Biochemist: How does an antibody grip a surface where greasy leucine, valine and tyrosine side chains lie among histidines, glutamines and charges of both signs?

Structural biologist: That is the problem posed by this site on a nonstructural protein from unclassified Microviridae, formed mostly by helices with neighbouring strands and loops. Every structure and binding effect we discuss is computed, not measured.

Biochemist: The target sequence is: MLKAFSIFDNQTNVFHQPFFVEHHQVALRYFVSLCRDEKSDICKFPAAFNLFELGSFDEQSGEFLALEQKVNHGFASAYINQEK

The starting antibody Fv is: VH: QVQLVQSGAEVKKPGASVKVSCKASGYTSNLFFIHWVRQAPGQGLEWMGTIYMVTGVANYAQKFQGRVSMTRDTSTSTVYMELSSLRYEDTAVYYCARSDLPEDPDPSAPYSDRLEYWGQGTLVTVSS VL: QSVLTQPASVSGSPGQSITISCTGTSSDVGRYNYVSWYQQHPGKAPKLMIYEDSKLASGVSSRFSGSKSGNTASLTISGLQAEDEADYYCFSYATDDQYVFGGGTKLTVL

The two are predicted to dock like this:
């Protein structure tokens, strides 16, 4: 069962293309890497982007299962300020 | 130096709740998880759940779903575990343990949290 | 609740080598996940010995080694010493944000 995540852009009110990972830690690591990438909008405007967990994908059945409530994993700004 | 200091021993009656604290110090970053692990007298280690310090997002062991709540206070670097509807079998030593978010550049690598730092443990006794 | 299978006890003489097994399923140990190992002396908190299947934790003797094949992880202790007498636990991620310990193995050094 893969976990589905997406970054929400609060400036445009649009979710980025979802991505799928085996472990929530992979999604968090990816999000932190974008927070550190000087080329990314997430690094430039960290208060405008937050990471959501959307649901899952069953690799055996090919079925998507959406969460009844998306899990908010916080804004990029919360991750950047943790290293000071 | 990283340290995890837990609150003192507690004695509770069946049906009550207990809240154990775990204060983290010696950090340069809040990019870590706190796991809660308990050990009944003469028994093995039992995982209860984890909380991410940055966001407060928690994941609970299925066995404890509905009875356990984990919270954190970033201003004091403290994590709390609350276990409700206590039973005699909840008598145990409760540990907090820290696992850092890996910065490994290999996204295909297998994942398992390593519990590198442990608190001293908190004895919770449930008795009449 | 799911528990990884470890032998309840193992024993060896000083200077010998022993191996402690940790058997799970394709949903935990056999999944694309790392296994870690913990040593616990009586009355003390657990101590990380091995992480990422085979990497030594800081300050741990190279007498300890770890490996994994299929659904089974193994902790090997060579050159047994009296202070190695302790309980040993394996730990793995088990999909859907669940983690699981092994049942524990008491190592006796005779």

Numbering runs sequentially along each chain. Antibody residues are called heavy or light, and all others are the target's. What happens with heavy Leu31 to Phe plus heavy Leu101 to Lys?

Structural biologist: Heavy Leu31 rests against Gln82, and heavy Leu101 against Gln25 and Leu28. The design is predicted to bind worse. It has no reliable modelled placement, so its contacts are unknown. Extra bulk or a charge beside Leu28 could be responsible, but the swaps cannot be separated.

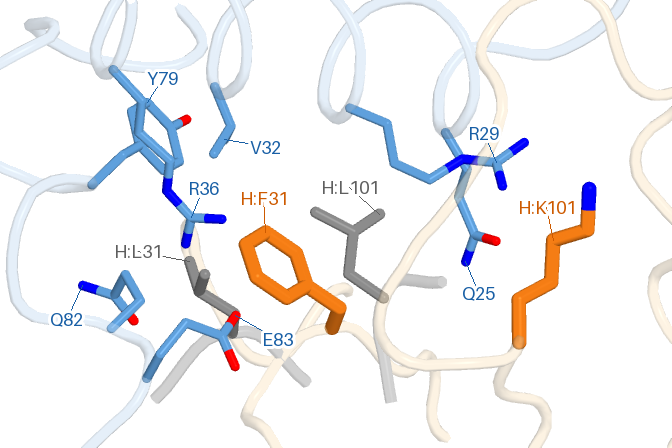
Heavy Leu31 to Phe and Leu101 to Lys near target Gln25, Arg29 and Gln82, with old side chains gray, new ones orange and target residues blue. The close-ups each come from a single predicted structure, whose polar contacts are dashed; the text follows the consensus of the predictions, so the two can differ.

Biochemist: And heavy Leu31 to Asp with heavy Pro102 to Lys?

Structural biologist: Heavy Leu31 has its Gln82 contact, while heavy Pro102 only grazes Gln25 and Arg29. This pair comes out behind in the prediction, again with an uncertain placement. Both failed pairs remove heavy Leu31, which is suggestive, but both also put a lysine near positive Arg29. The starting design remains the parent sequence.

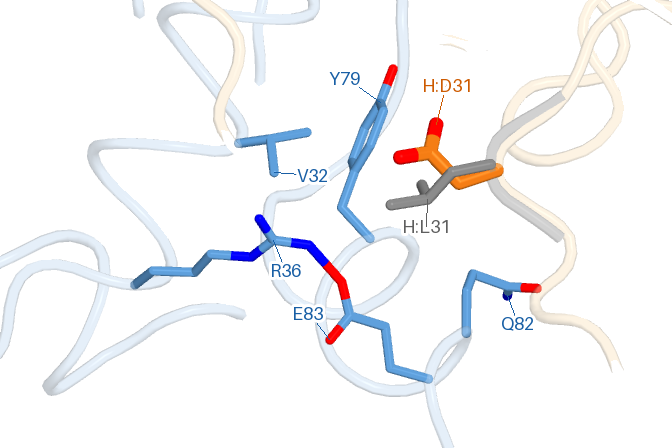
Heavy Leu31 to Asp, laid onto the parent's pose, near target Tyr79 and Gln82.

Biochemist: What about light Tyr99 to Ser?

Structural biologist: The tyrosine hydrogen-bonds to His23. The swap is predicted to be harmless, though no gain, so the parent stays. Serine makes no lasting target contact. Elsewhere, heavy Pro107 meets Tyr30 and heavy Glu103 loses its salt bridge to Arg36. The His23 bond appears dispensable here.

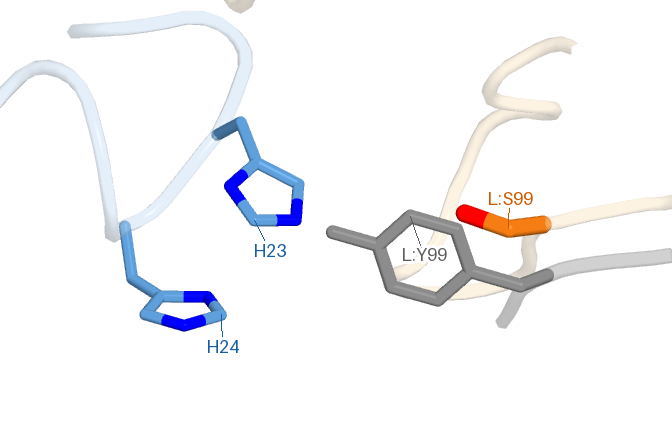
Light Tyr99 to Ser beside target His23 and His24.

Biochemist: Heavy Phe33 to Thr?

Structural biologist: That ring lies against His24, Gln25 and Leu28. The modelled interaction is about unchanged, and the swap is not kept. Threonine hydrogen-bonds to Gln25, and heavy Tyr52 trades Tyr79 for Gln25, with the same shifts at heavy Pro107 and Glu103 as before. The polar bond may offset the lost packing.

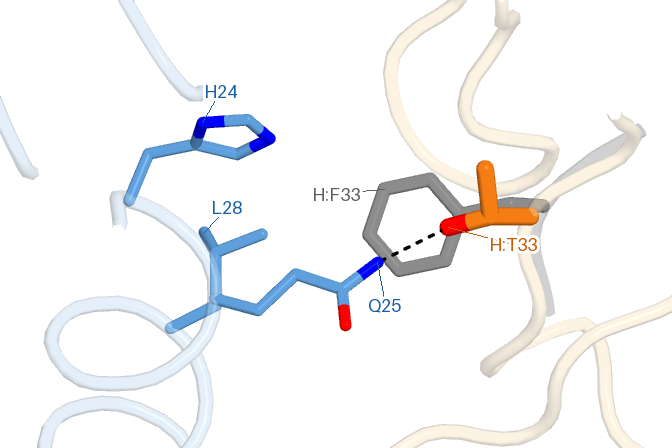
Heavy Phe33 to Thr near target His24, Gln25 and Leu28.

Biochemist: How does heavy Val54 to Leu fare?

Structural biologist: The valine, in heavy CDR2, touches Ala78 and Tyr79. The design is predicted to bind better and becomes the parent sequence. Leucine contacts Tyr79 and Gln82, so its extra length probably covers more of this surface while staying nonpolar.

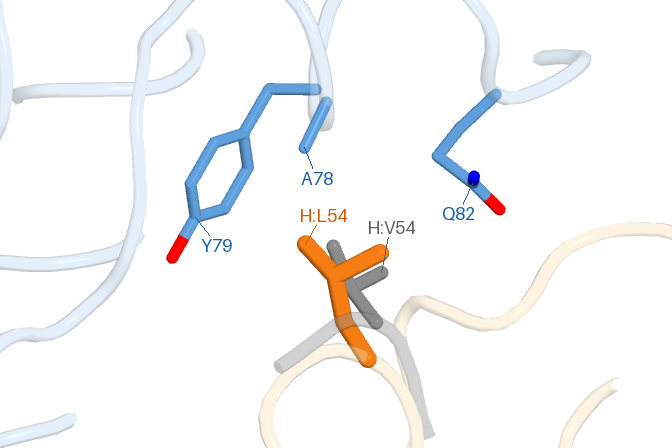
Heavy Val54 to Leu beside target Ala78, Tyr79 and Gln82.

Biochemist: Then heavy Asn30 to Ala with light Tyr93 to Phe?

Structural biologist: Heavy Asn30 makes a backbone hydrogen bond to Gln82, and light Tyr93 leans on His23. The design comes out level in the prediction and is set aside. Both contacts survive, presumably because one needs only the main chain and the other needs no hydroxyl.

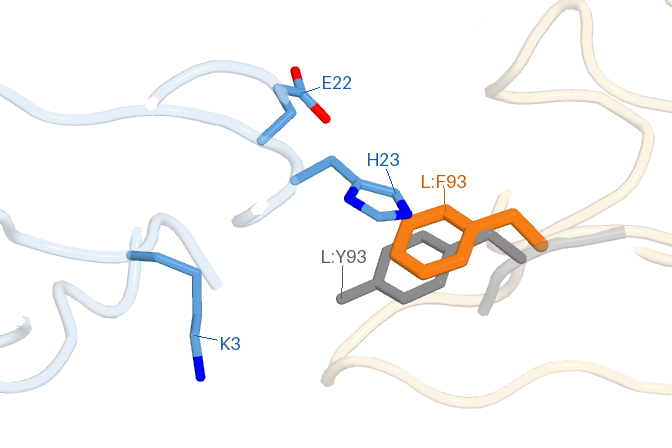
Light Tyr93 to Phe near target Lys3, Glu22 and His23.

Biochemist: What does heavy Tyr52 to Phe do?

Structural biologist: The tyrosine sits against Leu28 and Tyr79. The modelled interaction gets much stronger, giving a new parent sequence. Phenylalanine keeps the same partners, while heavy Leu31 gains Val32 and heavy Thr55 leaves His73. Those contacts hardly explain so large an effect. My inference is that the hydroxyl was costly to bury, giving up water without finding a good partner.

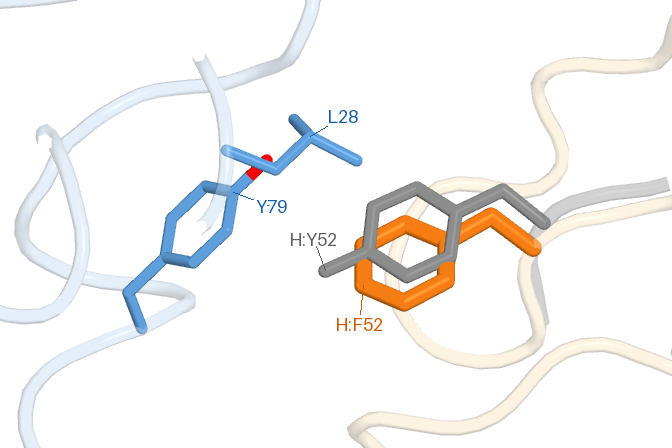
Heavy Tyr52 to Phe with target Leu28 and Tyr79.

Biochemist: And heavy Phe52 to Thr?

Structural biologist: That replaces the ring touching Leu28 and Tyr79, and it is predicted to bind far worse. Threonine holds no stable target contact. Heavy Thr55 regains His73, but heavy Leu31 loses Val32, heavy Phe33 loses His24, and heavy Pro110 loses a backbone bond to Arg29. Taken together, the variants suggest that this position needs a large nonpolar side chain, so phenylalanine stays.

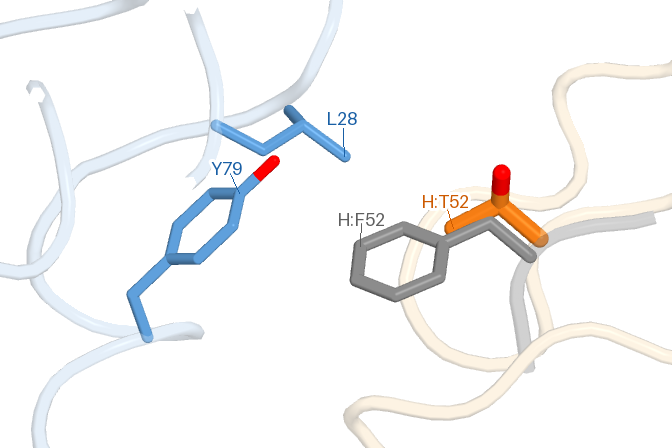
Heavy Phe52 to Thr with target Leu28 and Tyr79.

Biochemist: What about heavy Ser112 to Gln, in CDR3?

Structural biologist: The serine bonds to Gln25 through a backbone hydrogen bond. The swap is predicted to be neutral and is not carried forward. Glutamine keeps that bond, which probably explains the tolerance. Heavy Asp113 gains a bond to His23, while heavy Leu101 and Pro102 slip off Arg29.

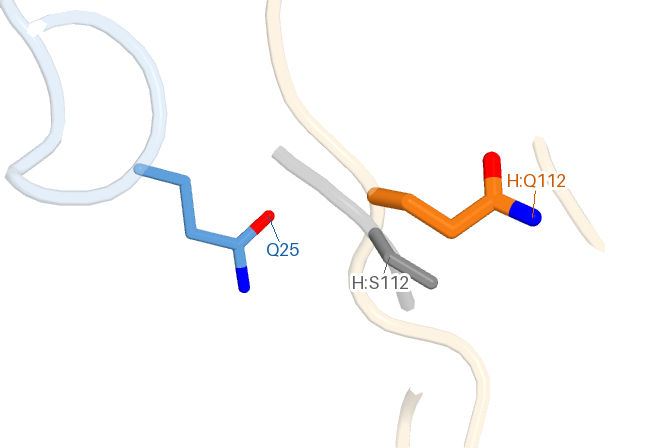
Heavy Ser112 to Gln beside target Gln25.

Biochemist: Heavy Tyr111 to Arg together with light Asp28 to Ile?

Structural biologist: Heavy Tyr111 lies against His23 and Gln25, and light Asp28 has no persistent target contact. The pair is predicted to impair binding. Isoleucine also makes no contact. Arginine keeps the tyrosine's partners but brings positive charge close to Arg29. Although heavy Asp113 gains a bond to Gln25, backbone bonds vanish from heavy Ala109 and Pro110 to Arg29 and from heavy Ser112 to Gln25. Repulsion may displace the loop, though the light-chain swap could contribute.

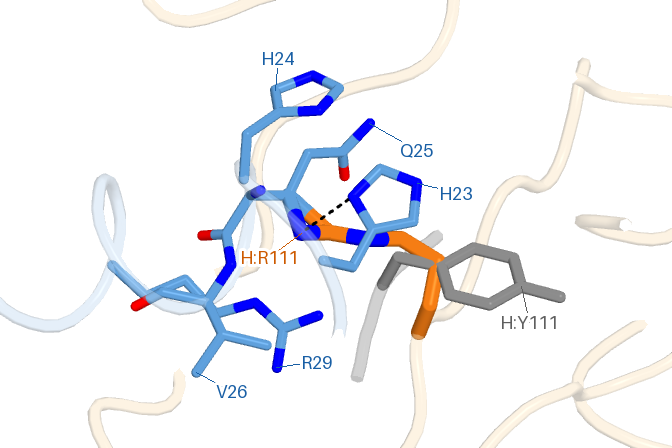
Heavy Tyr111 to Arg near target His23, Gln25 and Arg29.

Biochemist: What happens with heavy Asp104 to Asn?

Structural biologist: The aspartate has a backbone hydrogen bond with Arg29. The modelled interaction gets weaker. Asparagine only brushes Arg29, and heavy Leu31 loses Val32. Since the two side chains are so alike in shape, the negative charge probably helps hold the loop near the arginine.

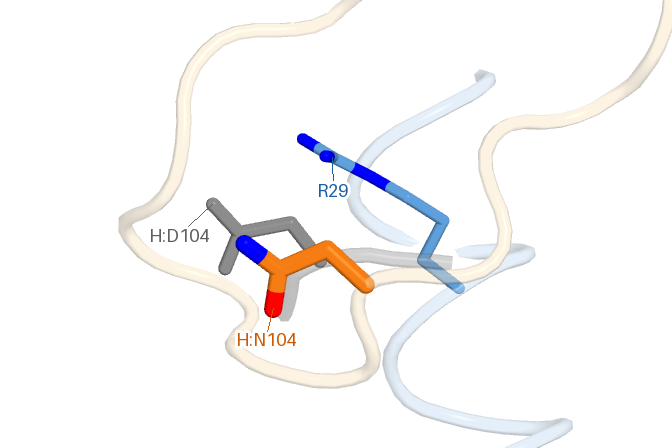
Heavy Asp104 to Asn beside target Arg29.

Biochemist: And light Arg31 to Ala?

Structural biologist: This arginine forms salt bridges with Glu22 and Glu59. The swap is predicted to be very harmful. Alanine reaches neither glutamate, and other contacts go too: heavy Leu31 with Val32, heavy Pro110 with Arg29, and the light Asp97 bond to His24. The charge pairing seems to steady the wider interface. The parent sequence still carries just the heavy Leu54 and Phe52 swaps.

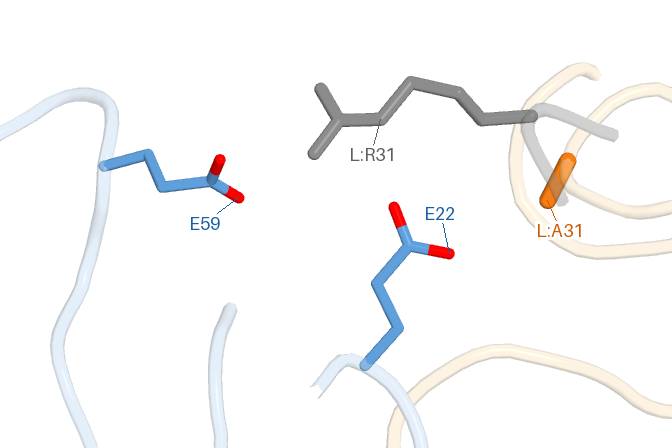
Light Arg31 to Ala near target Glu22 and Glu59.

Biochemist: How about heavy Pro102 to Asp with heavy Glu103 to Thr?

Structural biologist: Heavy Pro102 rests on Arg29, while heavy Glu103 makes a salt bridge to Arg36 and touches Lys84. The design comes out ahead in the prediction and becomes the parent sequence. Aspartate only skims Arg29, and threonine contacts Val32 and hydrogen-bonds to Arg36. Heavy Asp113 gains a bond to His23 and light Tyr99 meets His24, while heavy Leu101 leaves Arg29. Threonine's methyl and hydroxyl may suit this mixed spot, and aspartate preserves the loop's negative charge, but neither swap can take the credit alone.

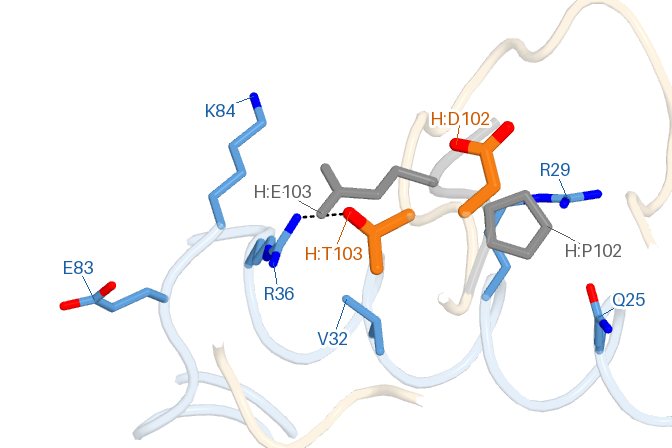
Heavy Pro102 to Asp and Glu103 to Thr near target Arg29, Val32 and Arg36.

Biochemist: Heavy Pro110 to Glu?

Structural biologist: The proline's backbone hydrogen-bonds to Arg29. Predicted binding stays about the same, as does the parent. Glutamate keeps that bond without adding a salt bridge, and the recent contacts of heavy Asp113 with His23 and light Tyr99 with His24 disappear. The main chain seems to matter most here.

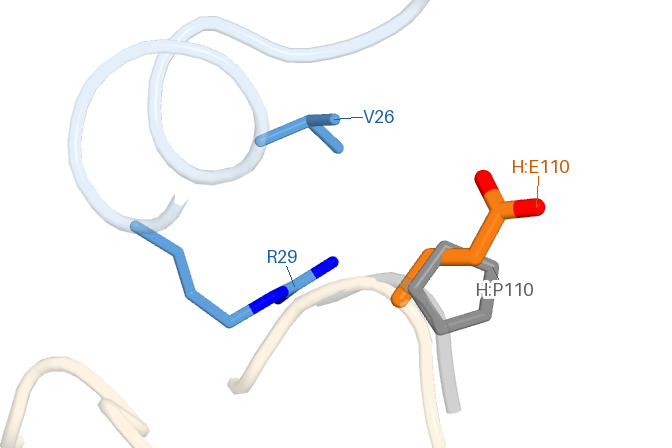
Heavy Pro110 to Glu near target Val26 and Arg29.

Biochemist: And heavy Pro105 to Arg combined with heavy Pro110 to Glu?

Structural biologist: Heavy Pro105 has no regular target contact, and heavy Pro110 has its Arg29 bond. This design is predicted to bind worse. Glutamate retains the bond, and the new arginine lies against Arg29. Heavy Leu101 regains Arg29 and heavy Asp104 pairs with Lys84, while light Tyr99 loses His24. Because the glutamate alone is neutral, the arginine is the likely cause, through like-charge crowding or loss of proline's stiffness.

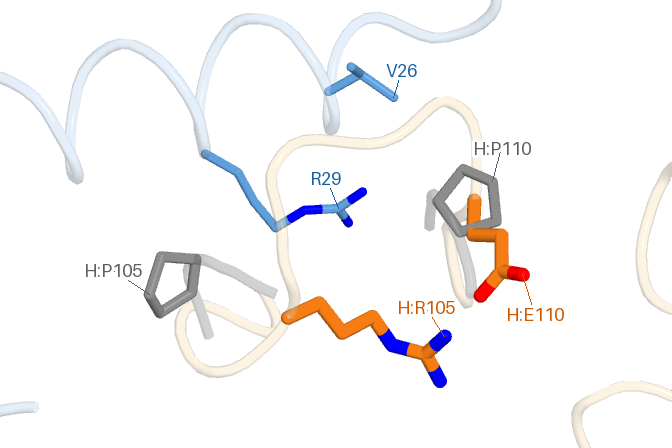
Heavy Pro105 to Arg and Pro110 to Glu near target Val26 and Arg29.

Biochemist: Which design is best overall?

Structural biologist: The one carrying heavy Val54 to Leu, Tyr52 to Phe, Pro102 to Asp and Glu103 to Thr. It is predicted to bind far better than the start, with a confidently modelled interface.

Its sequence is: VH: QVQLVQSGAEVKKPGASVKVSCKASGYTSNLFFIHWVRQAPGQGLEWMGTIFMLTGVANYAQKFQGRVSMTRDTSTSTVYMELSSLRYEDTAVYYCARSDLDTDPDPSAPYSDRLEYWGQGTLVTVSS VL: QSVLTQPASVSGSPGQSITISCTGTSSDVGRYNYVSWYQQHPGKAPKLMIYEDSKLASGVSSRFSGSKSGNTASLTISGLQAEDEADYYCFSYATDDQYVFGGGTKLTVL

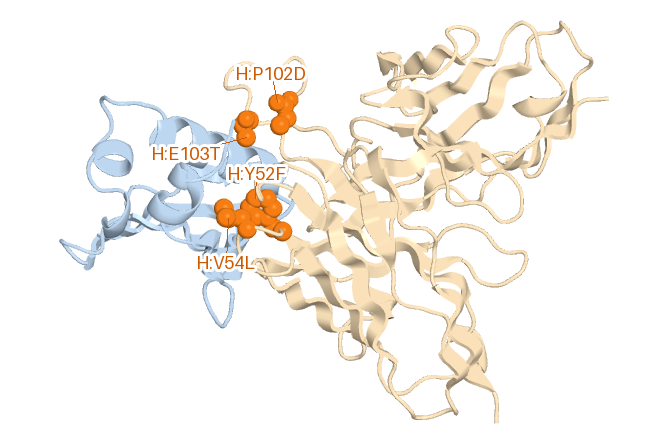
The whole final complex, with the target pale blue, the antibody pale orange and side chains that differ from the start as orange spheres.

Biochemist: So what does this target want from a binder?

Structural biologist: The predictions favor nonpolar cover for Leu28 and Tyr79, with a hydroxyl-free ring at heavy 52 and leucine at heavy 54. They favor arginine at light 31 for Glu22 and Glu59, and an acidic heavy CDR3 facing Arg29 and Arg36, with aspartate at heavy 104 and the Asp102 and Thr103 pair. Heavy Leu31, Leu101 and Tyr111 look worth keeping, though they were changed only in pairs. Heavy 30, 110 and 112, which bond through the backbone, tolerate the swaps tried, as do heavy 33 and light 93 and 99. The predictions argue against a small polar residue at heavy 52, against removing the charge at light 31 or heavy 104, and, more tentatively, against adding positive charge near Arg29.